# Mutational analysis of a nanobody designed against a TubC docking domain-containing protein

The target is a TubC N-terminal docking domain-containing protein from Bacillaceae, and the sequence used may represent a single domain of it.

Target sequence: MICSILRQVEQYGSVLSKEGDRLKVENPGALPDLLKQQIRLHKPKLLEYFSLEEQARNSGWLVYPYGECFEKHVALYSYVFIFAEQNDTYTVWRGTWHDNSHPSKEKIIVEMVDLKTALQRAENYVKWFQK

Starting nanobody (VHH, 125 residues): QVQLQESGGGLVQAGGSLRLSCAASGRTSRIFYYGWFRQAPGKEREFVATIYKFAGFTYYTDSVKGRFTISRDNAKNTVYLQMNSLKPDDTAVYYCAALSRRSVDASDADYVDYWGQGTQVTVSS

This is the structural model for those sequences.
Amino acid sequence: MICSILRQVEQYGSVLSKEGDRLKVENPGALPDLLKQQIRLHKPKLLEYFSLEEQARNSGWLVYPYGECFEKHVALYSYVFIFAEQNDTYTVWRGTWHDNSHPSKEKIIVEMVDLKTALQRAENYVKWFQK
Amino acid sequence: QVQLQESGGGLVQAGGSLRLSCAASGRTSRIFYYGWFRQAPGKEREFVATIYKFAGFTYYTDSVKGRFTISRDNAKNTVYLQMNSLKPDDTAVYYCAALSRRSVDASDADYVDYWGQGTQVTVSS
């Protein structure tokens, strides 16, 4: 739902963001009424998403468009990812690529949890991995 | 569900350069690897290069290392292949590939989920 709303807003040539405790839409006239209704309906979840996105960026995560992936480079050949799933859940996964076309090591850290939990579990894993 | 469209192929003299583009559309959020494969007449389709959509890790077949560079622009859902120091043996149809599993051997054509239509590259001697 979050990724879908963000993607649709961009498809209509607009930008949705957080400004304080409010949602900001940079070209609201371009959005269809159904999409505007979805944004209003999900305002608390959208605000929470943007707050978590900001926290992630401040903690050194690269955030991909629409929140589809959060990425942190944790060692020379290893990355931790937070992947958005289709049902507003997230999976935390670590991949390691030494010298080939597929990961030489991988680990599922947690599957299908909310973003707040995913960020907490991912940060705990990164601290452990980099110690 | 994912459509891949290559462009940038053509005729070039040996030693020349070309840049291929592949525009991805549709449900690209589940793509983890982009790649390039090529097929010369009478030969099997062979792996050229892959890039992990996230992190940007790359891998190349030995015959193109140092000459070809794969890159991507995730905001545009586009992957590129910069081909320098082209040789007649590089003549082939080049195919863009997309793989929807986060952990597979991206050099194995059997794991490719989506193929482009191909673009012809011809290198004259």
């Amino acid at each position: 739902m979050i990724c879908s709303i963000l993607r649709q807003v961009e498809q209509y040539g607009s930008v949705l963001s957080k400004e304080g405790d409010r949602l900001k839409v940079e070209n609201p006239g371009a959005l269809p009424d159904l999409l505007k209704q979805q944004i209003r309906l999900h305002k608390p979840k959208l605000l929470e998403y943007f707050s978590l996105e900001e926290q992630a960026r401040n903690s050194g995560w690269l955030v991909y468009p629409y929140g589809e992936c959060f990425e942190k480079h944790v060692a020379l050949y290893s990355y931790v990812f937070i992947f958005a799933e289709q049902n507003d859940t997230y999976t935390v996964w670590r991949g390691t690529w030494h010298d080939n076309s597929h990961p030489s090591k991988e680990k599922i850290i947690v599957e299908m949890v909310d973003l707040k939990t995913a960020l907490q579990r991912a940060e705990n894993y990164v601290k452990w991995f980099q110690k | 569900q994912v459509q891949l469209q290559e462009s940038g192929g053509g005729l070039v003299q040996a030693g020349g350069s070309l840049r291929l583009s592949c525009a991805a559309s549709g449900r690209t959020s589940r793509i983890f690897y982009y790649g390039w494969f090529r097929q010369a007449p009478g030969k099997e389709r062979e792996f050229v290069a892959t890039i992990y959509k996230f992190a940007g890790f790359t891998y190349y077949t030995d015959s193109v290392k140092g000459r070809f560079t794969i890159s991507r622009d995730n905001a545009k859902n586009t992957v590129y292949l910069q081909m320098n120091s082209l040789k007649p043996d590089d003549t082939a149809v080049y195919y863009c590939a997309a793989l929807s599993r986060r952990s597979v051997d991206a050099s194995d054509a059997d794991y490719v989920d989506y193929w482009g239509q191909g673009t012809q590259v011809t290198v004259s001697s």

Residues are numbered sequentially along each chain, not by an antibody scheme. The site on the target comprises strands bearing the aromatic residues Tyr79, Phe81, Phe83 and Trp93, a loop running from Trp97 to Pro103, and several acidic residues, including Glu68, Glu71 and Glu106. The starting binder meets it mainly through its CDR2 and CDR3 loops.

All structures and changes in binding described here are computational predictions, with no laboratory measurement behind them. Each trial mutates the best design so far, the incumbent, and is compared with it.

## 1. R30Y

The CDR1 mutation R30Y leaves predicted affinity about the same. Binder Arg30 forms a salt bridge with target Glu85 and a hydrogen bond to the backbone of target Ala84. Tyr30 instead rests against target Gln86, while binder Ser29 gains a hydrogen bond to target Arg7. The gains may offset the losses, and the starting design remains the incumbent.

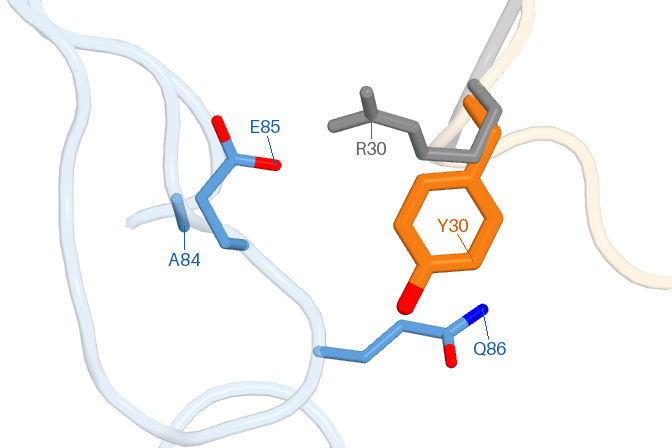
R30Y, with the old side chain in gray, the new one in orange, and target Ala84, Glu85 and Gln86 in blue. Throughout, dashed lines are the polar contacts of just the one model drawn; the text follows the consensus of the predictions, so the two can differ.

## 2. S103N

Predicted affinity is lower with S103N in CDR3. Binder Ser103 lies against target Pro103 and hydrogen-bonds to target Glu106, whereas asparagine only touches Glu106. The short hydroxyl side chain probably meets the carboxylate at a distance that the longer amide cannot match. Serine is retained.

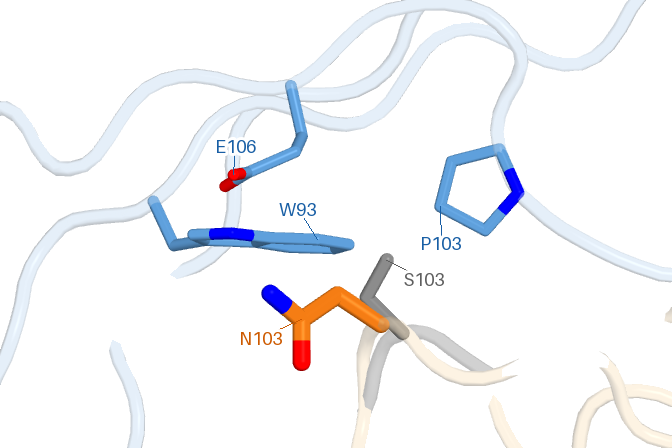
S103N beside target Trp93, Pro103 and Glu106.

## 3. V104N

At the next CDR3 position, V104N gives much lower predicted affinity and is discarded. Binder Val104 only grazes target Ser101, His102 and Pro103, yet the variant cannot be placed reliably on the target. Such light contacts do not explain the loss, although valine may help to shape CDR3.

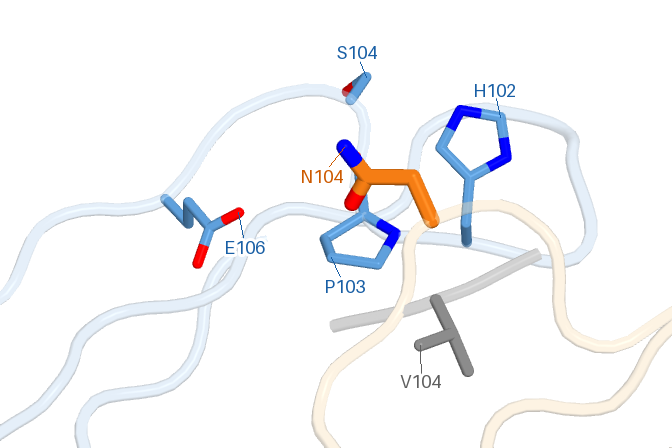
V104N superimposed on the incumbent's pose, near target His102, Pro103, Ser104 and Glu106.

## 4. V104F

With V104F, predicted affinity is lower than the incumbent's. Phenylalanine brushes target Ser101 and His102 and loses valine's marginal contact with Pro103, so the larger side chain adds no real packing. Hydrophobicity alone appears insufficient here, and the binder keeps Val104.

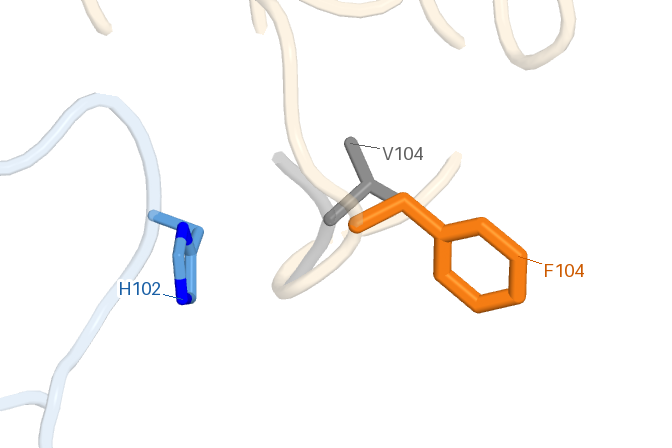
V104F next to target His102.

## 5. F54Y and R102Y

Combining F54Y in CDR2 with R102Y in CDR3 yields higher predicted affinity. Binder Tyr54 preserves the phenylalanine's packing against target Tyr64, Glu68, Cys69, Phe81 and Phe83, and adds a hydrogen bond to Glu68. Binder Tyr102 lies on target Phe83 and Trp93, as arginine does. Nearby, binder Ser103 exchanges packing on target Pro103 for Trp93, and binder Thr50 loses contact with target Ser101.

Both the added hydrogen bond and a ring facing aromatic partners could help, but this trial cannot separate them. The double mutant becomes the incumbent.

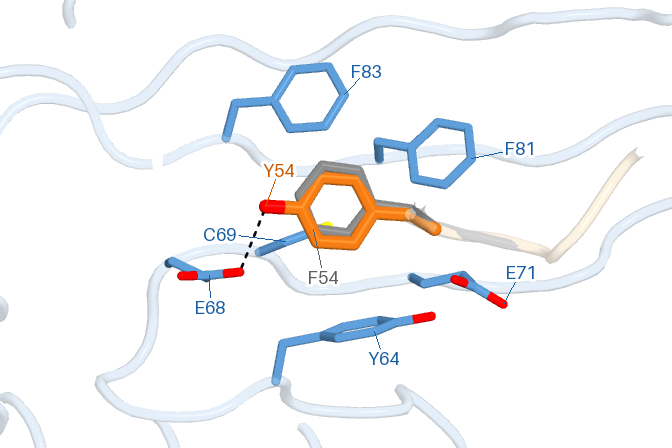
F54Y among target Tyr64, Glu68, Cys69, Glu71, Phe81 and Phe83.

## 6. F57I

The CDR2 mutation F57I raises predicted affinity and is carried forward. In the incumbent, binder Phe57 contacts target Trp97 and Asn100. Isoleucine keeps Trp97 and trades Asn100 for target Tyr79. A branched aliphatic group may fit against these aromatic residues better than a plain phenyl ring fits beside the polar asparagine.

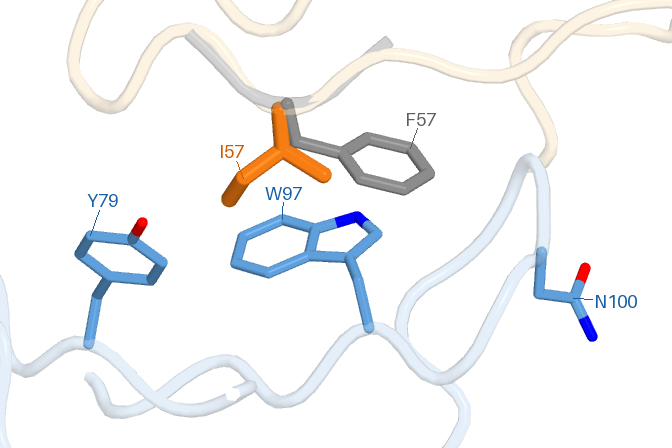
F57I with target Tyr79, Trp97 and Asn100.

## 7. A106P

Introducing A106P into CDR3 lowers predicted affinity. Binder Ala106 shares a main-chain hydrogen bond with target Ser101. Proline packs against target Ser101 and His102 but loses that bond, plausibly because it lacks an amide hydrogen and restricts the backbone. Packing is also lost between binder Tyr54 and target Glu68, and between binder Ser103 and target Trp93. Alanine stays.

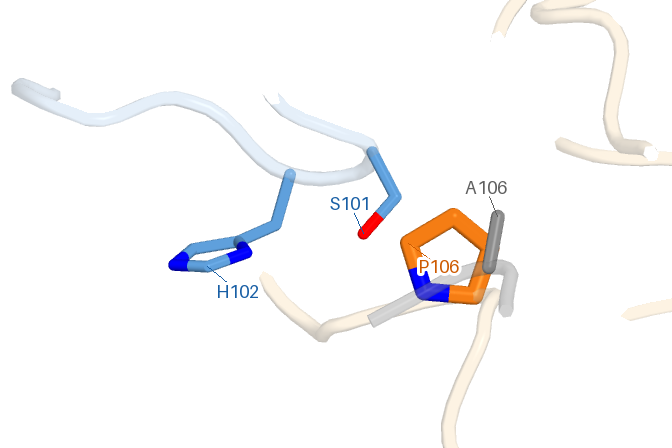
A106P alongside target Ser101 and His102.

## 8. Y59K

The CDR2 variant Y59K has lower predicted affinity and is not adopted. Like binder Tyr59, lysine lies along target Asp99, Asn100 and Ser101. Contacts with Ser101 rearrange: binder Thr50 gains packing, binder Ser107 gains a backbone hydrogen bond, and the backbone of binder Ala106 still bonds to this serine but no longer to its main chain. A flat ring may support the target loop better than a flexible chain, even a positive one near Asp99.

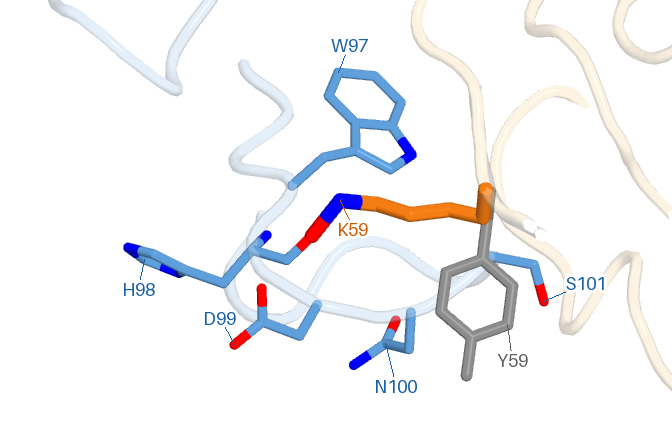
Y59K against the target loop from Trp97 to Ser101.

## 9. Y52F

Predicted affinity is essentially unchanged by Y52F in CDR2. Either ring sits against target Phe81 and Trp97. Phenylalanine also reaches target Trp93, while binder Ser103 loses its contact with that residue. The hydroxyl thus seems dispensable, but with no clear gain the incumbent keeps Tyr52.

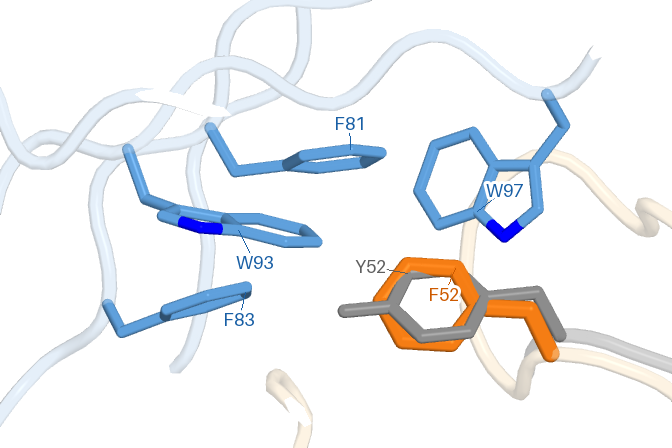
Y52F amid target Phe81, Phe83, Trp93 and Trp97.

## 10. K53R and A106P

When K53R in CDR2 accompanies A106P in CDR3, predicted affinity is much lower. Arginine preserves the lysine's salt bridge with target Glu68, but proline loses the main-chain bond to target Ser101 and scarcely reaches target His102. The binder shifts, with its Tyr59 losing contact with target Asp99 and its Ser103 with target Trp93.

The drop exceeds that for A106P alone, suggesting that arginine adds a penalty in this background, although its effect by itself is unknown. Neither mutation is kept.

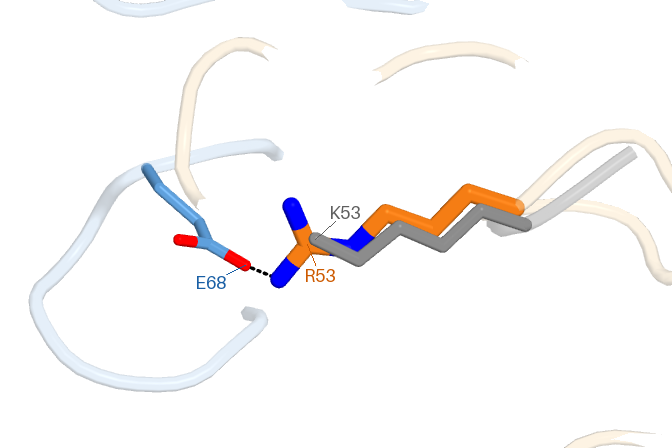
K53R opposite target Glu68.

## 11. Y102G

Y102G in CDR3 sharply lowers predicted affinity. Binder Tyr102 covers target Phe83 and Trp93, whereas glycine makes only a glancing contact with target Pro103. Binder Ser103 also loses its packing on Trp93. Removing the side chain probably leaves the aromatic patch uncovered and may loosen CDR3, so Tyr102 remains.

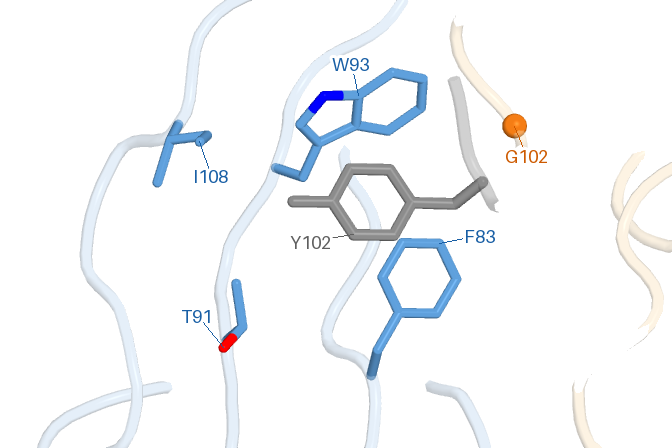
Y102G near target Phe83, Thr91, Trp93 and Ile108.

## 12. I57Y

With I57Y in CDR2, predicted affinity is higher, and the variant becomes the incumbent. Tyrosine gives up isoleucine's contact with target Tyr79, packs against target Trp97 and Asn100, and hydrogen-bonds to the backbone of target Asp99 and Asn100. Its packing partners match those of the earlier binder Phe57, so the hydroxyl's bonds are the likely reason that tyrosine surpasses isoleucine while phenylalanine does not.

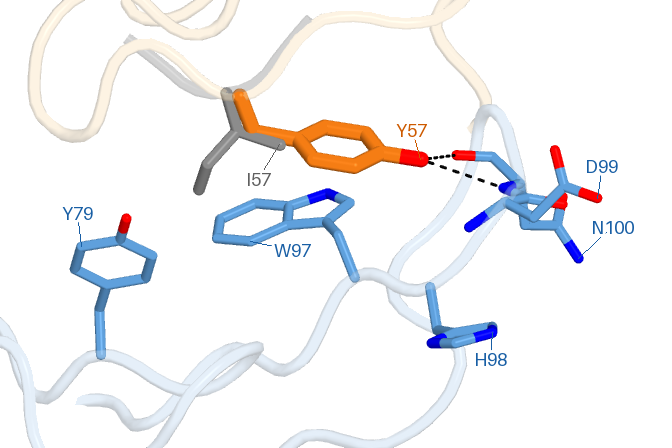
I57Y with target Tyr79, Trp97, His98, Asp99 and Asn100.

## 13. D105L

Predicted affinity is far lower for D105L in CDR3. Binder Asp105 hydrogen-bonds to target Ser101 and leans on target His102, while the leucine variant yields no dependable model of the complex. Leucine's side chain cannot form hydrogen bonds, suggesting that a polar group here helps to hold CDR3 against the target loop. Aspartate is retained.

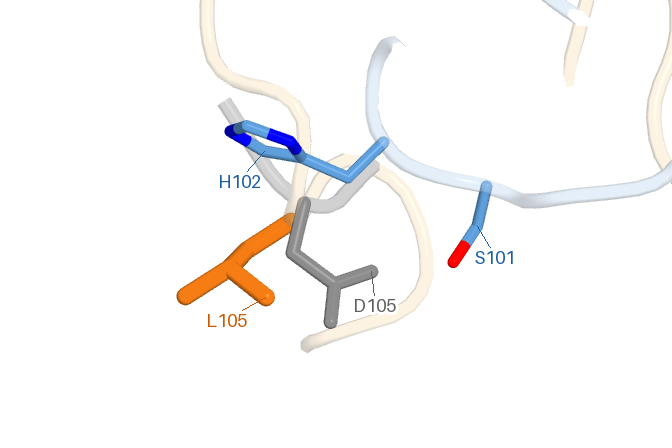
D105L overlaid on the incumbent's pose, beside target Ser101 and His102.

## 14. V104T

The CDR3 mutation V104T makes little difference to predicted affinity, and the incumbent stands. Threonine, like valine, only skims target Ser101, His102 and Pro103. Both residues are small and branched at the beta carbon, unlike asparagine and phenylalanine. Shape may therefore matter more than polarity here, perhaps through the conformation of the binder's own loop.

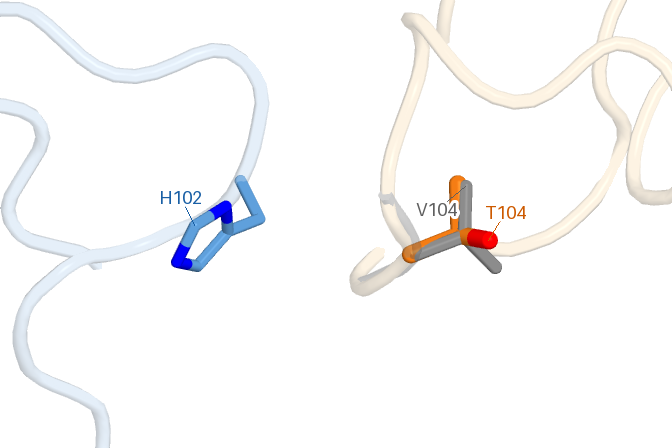
V104T next to target His102.

## 15. Y57T and Y102R

Together, Y57T in CDR2 and Y102R in CDR3 give lower predicted affinity. Binder Thr57 touches target Tyr79 and Trp97 but lacks the tyrosine's packing on Asn100 and its bonds to the target backbone. Binder Arg102 still contacts target Phe83 and Trp93. Binder Thr50 regains target Ser101, and binder Ser103 loses Trp93. The missing hydrogen bonds are a plausible cause, but either mutation could contribute. Both tyrosines stay.

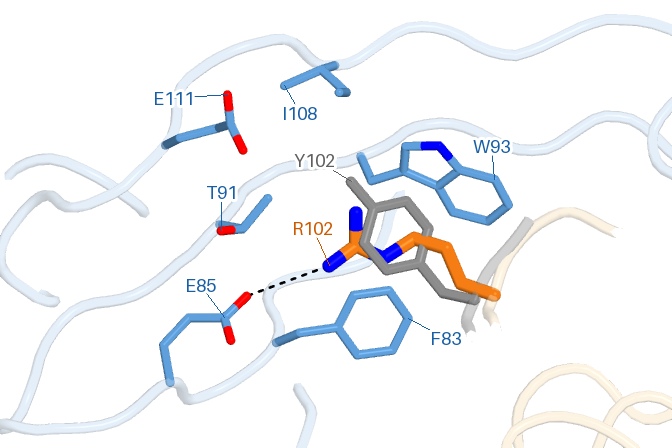
Y102R with target Phe83, Glu85, Thr91, Trp93, Ile108 and Glu111.

## 16. Y54F

The CDR2 reversion Y54F results in much lower predicted affinity and is rejected. Besides its extensive packing, binder Tyr54 hydrogen-bonds to target Glu68 and, through its backbone, to target Tyr64. With phenylalanine, the binder's placement becomes uncertain. Only the hydroxyl is removed, which points to the Glu68 bond as important. The starting design does dock with Phe54, however, so the size of the loss may depend on the other mutations.

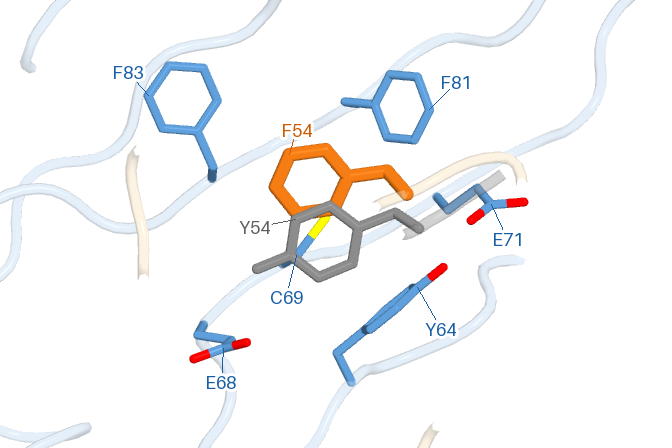
Y54F among target Tyr64, Glu68, Cys69, Glu71, Phe81 and Phe83.

## Final design

The best design is the incumbent from trial 12, which carries F54Y, F57Y and R102Y relative to the start. Its predicted affinity is much higher than that of the starting nanobody, and its interface is modelled with confidence.

Final sequence: QVQLQESGGGLVQAGGSLRLSCAASGRTSRIFYYGWFRQAPGKEREFVATIYKYAGYTYYTDSVKGRFTISRDNAKNTVYLQMNSLKPDDTAVYYCAALSRYSVDASDADYVDYWGQGTQVTVSS

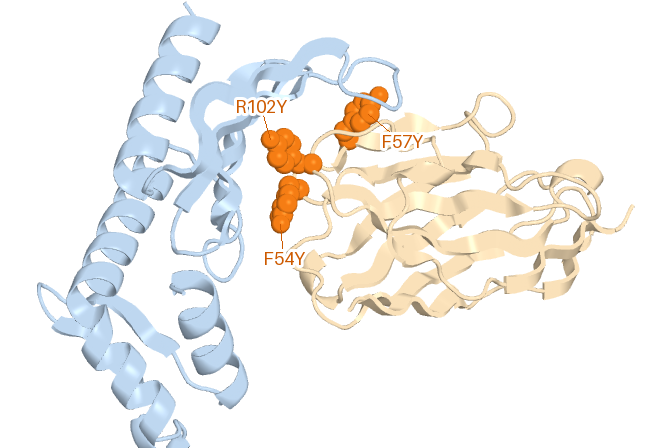
The final complex, with the target in pale blue, the binder in pale orange and the side chains that differ from the start as orange spheres.

## What the target wants from a binder

The predictions favor aromatic rings on the target's aromatic surface, with hydroxyls where a polar partner is within reach. In CDR2, this means tyrosine at position 54, bonded to target Glu68, and at 57, bonded to the backbone of target Asp99 and Asn100. Binder position 59 prefers tyrosine to lysine, while 52 accepts tyrosine or phenylalanine.

In CDR3, the predictions favor a large side chain such as tyrosine at 102 over target Phe83 and Trp93, serine at 103 facing target Glu106, and a small beta-branched residue at 104. Binder Asp105 and the backbone of binder Ala106 hold target Ser101.

The modelled interface also includes salt bridges from binder Lys53 and framework Lys65 to target Glu68 and Asp99, respectively, and contacts from binder Phe32, Ala55 and Ser107, although no trial isolates their contributions.

The binder changes to avoid, according to the predictions, are loss of the hydroxyl at 54, glycine at 102, asparagine at 103 or 104, phenylalanine at 104, leucine at 105, and proline at 106, especially together with arginine at 53.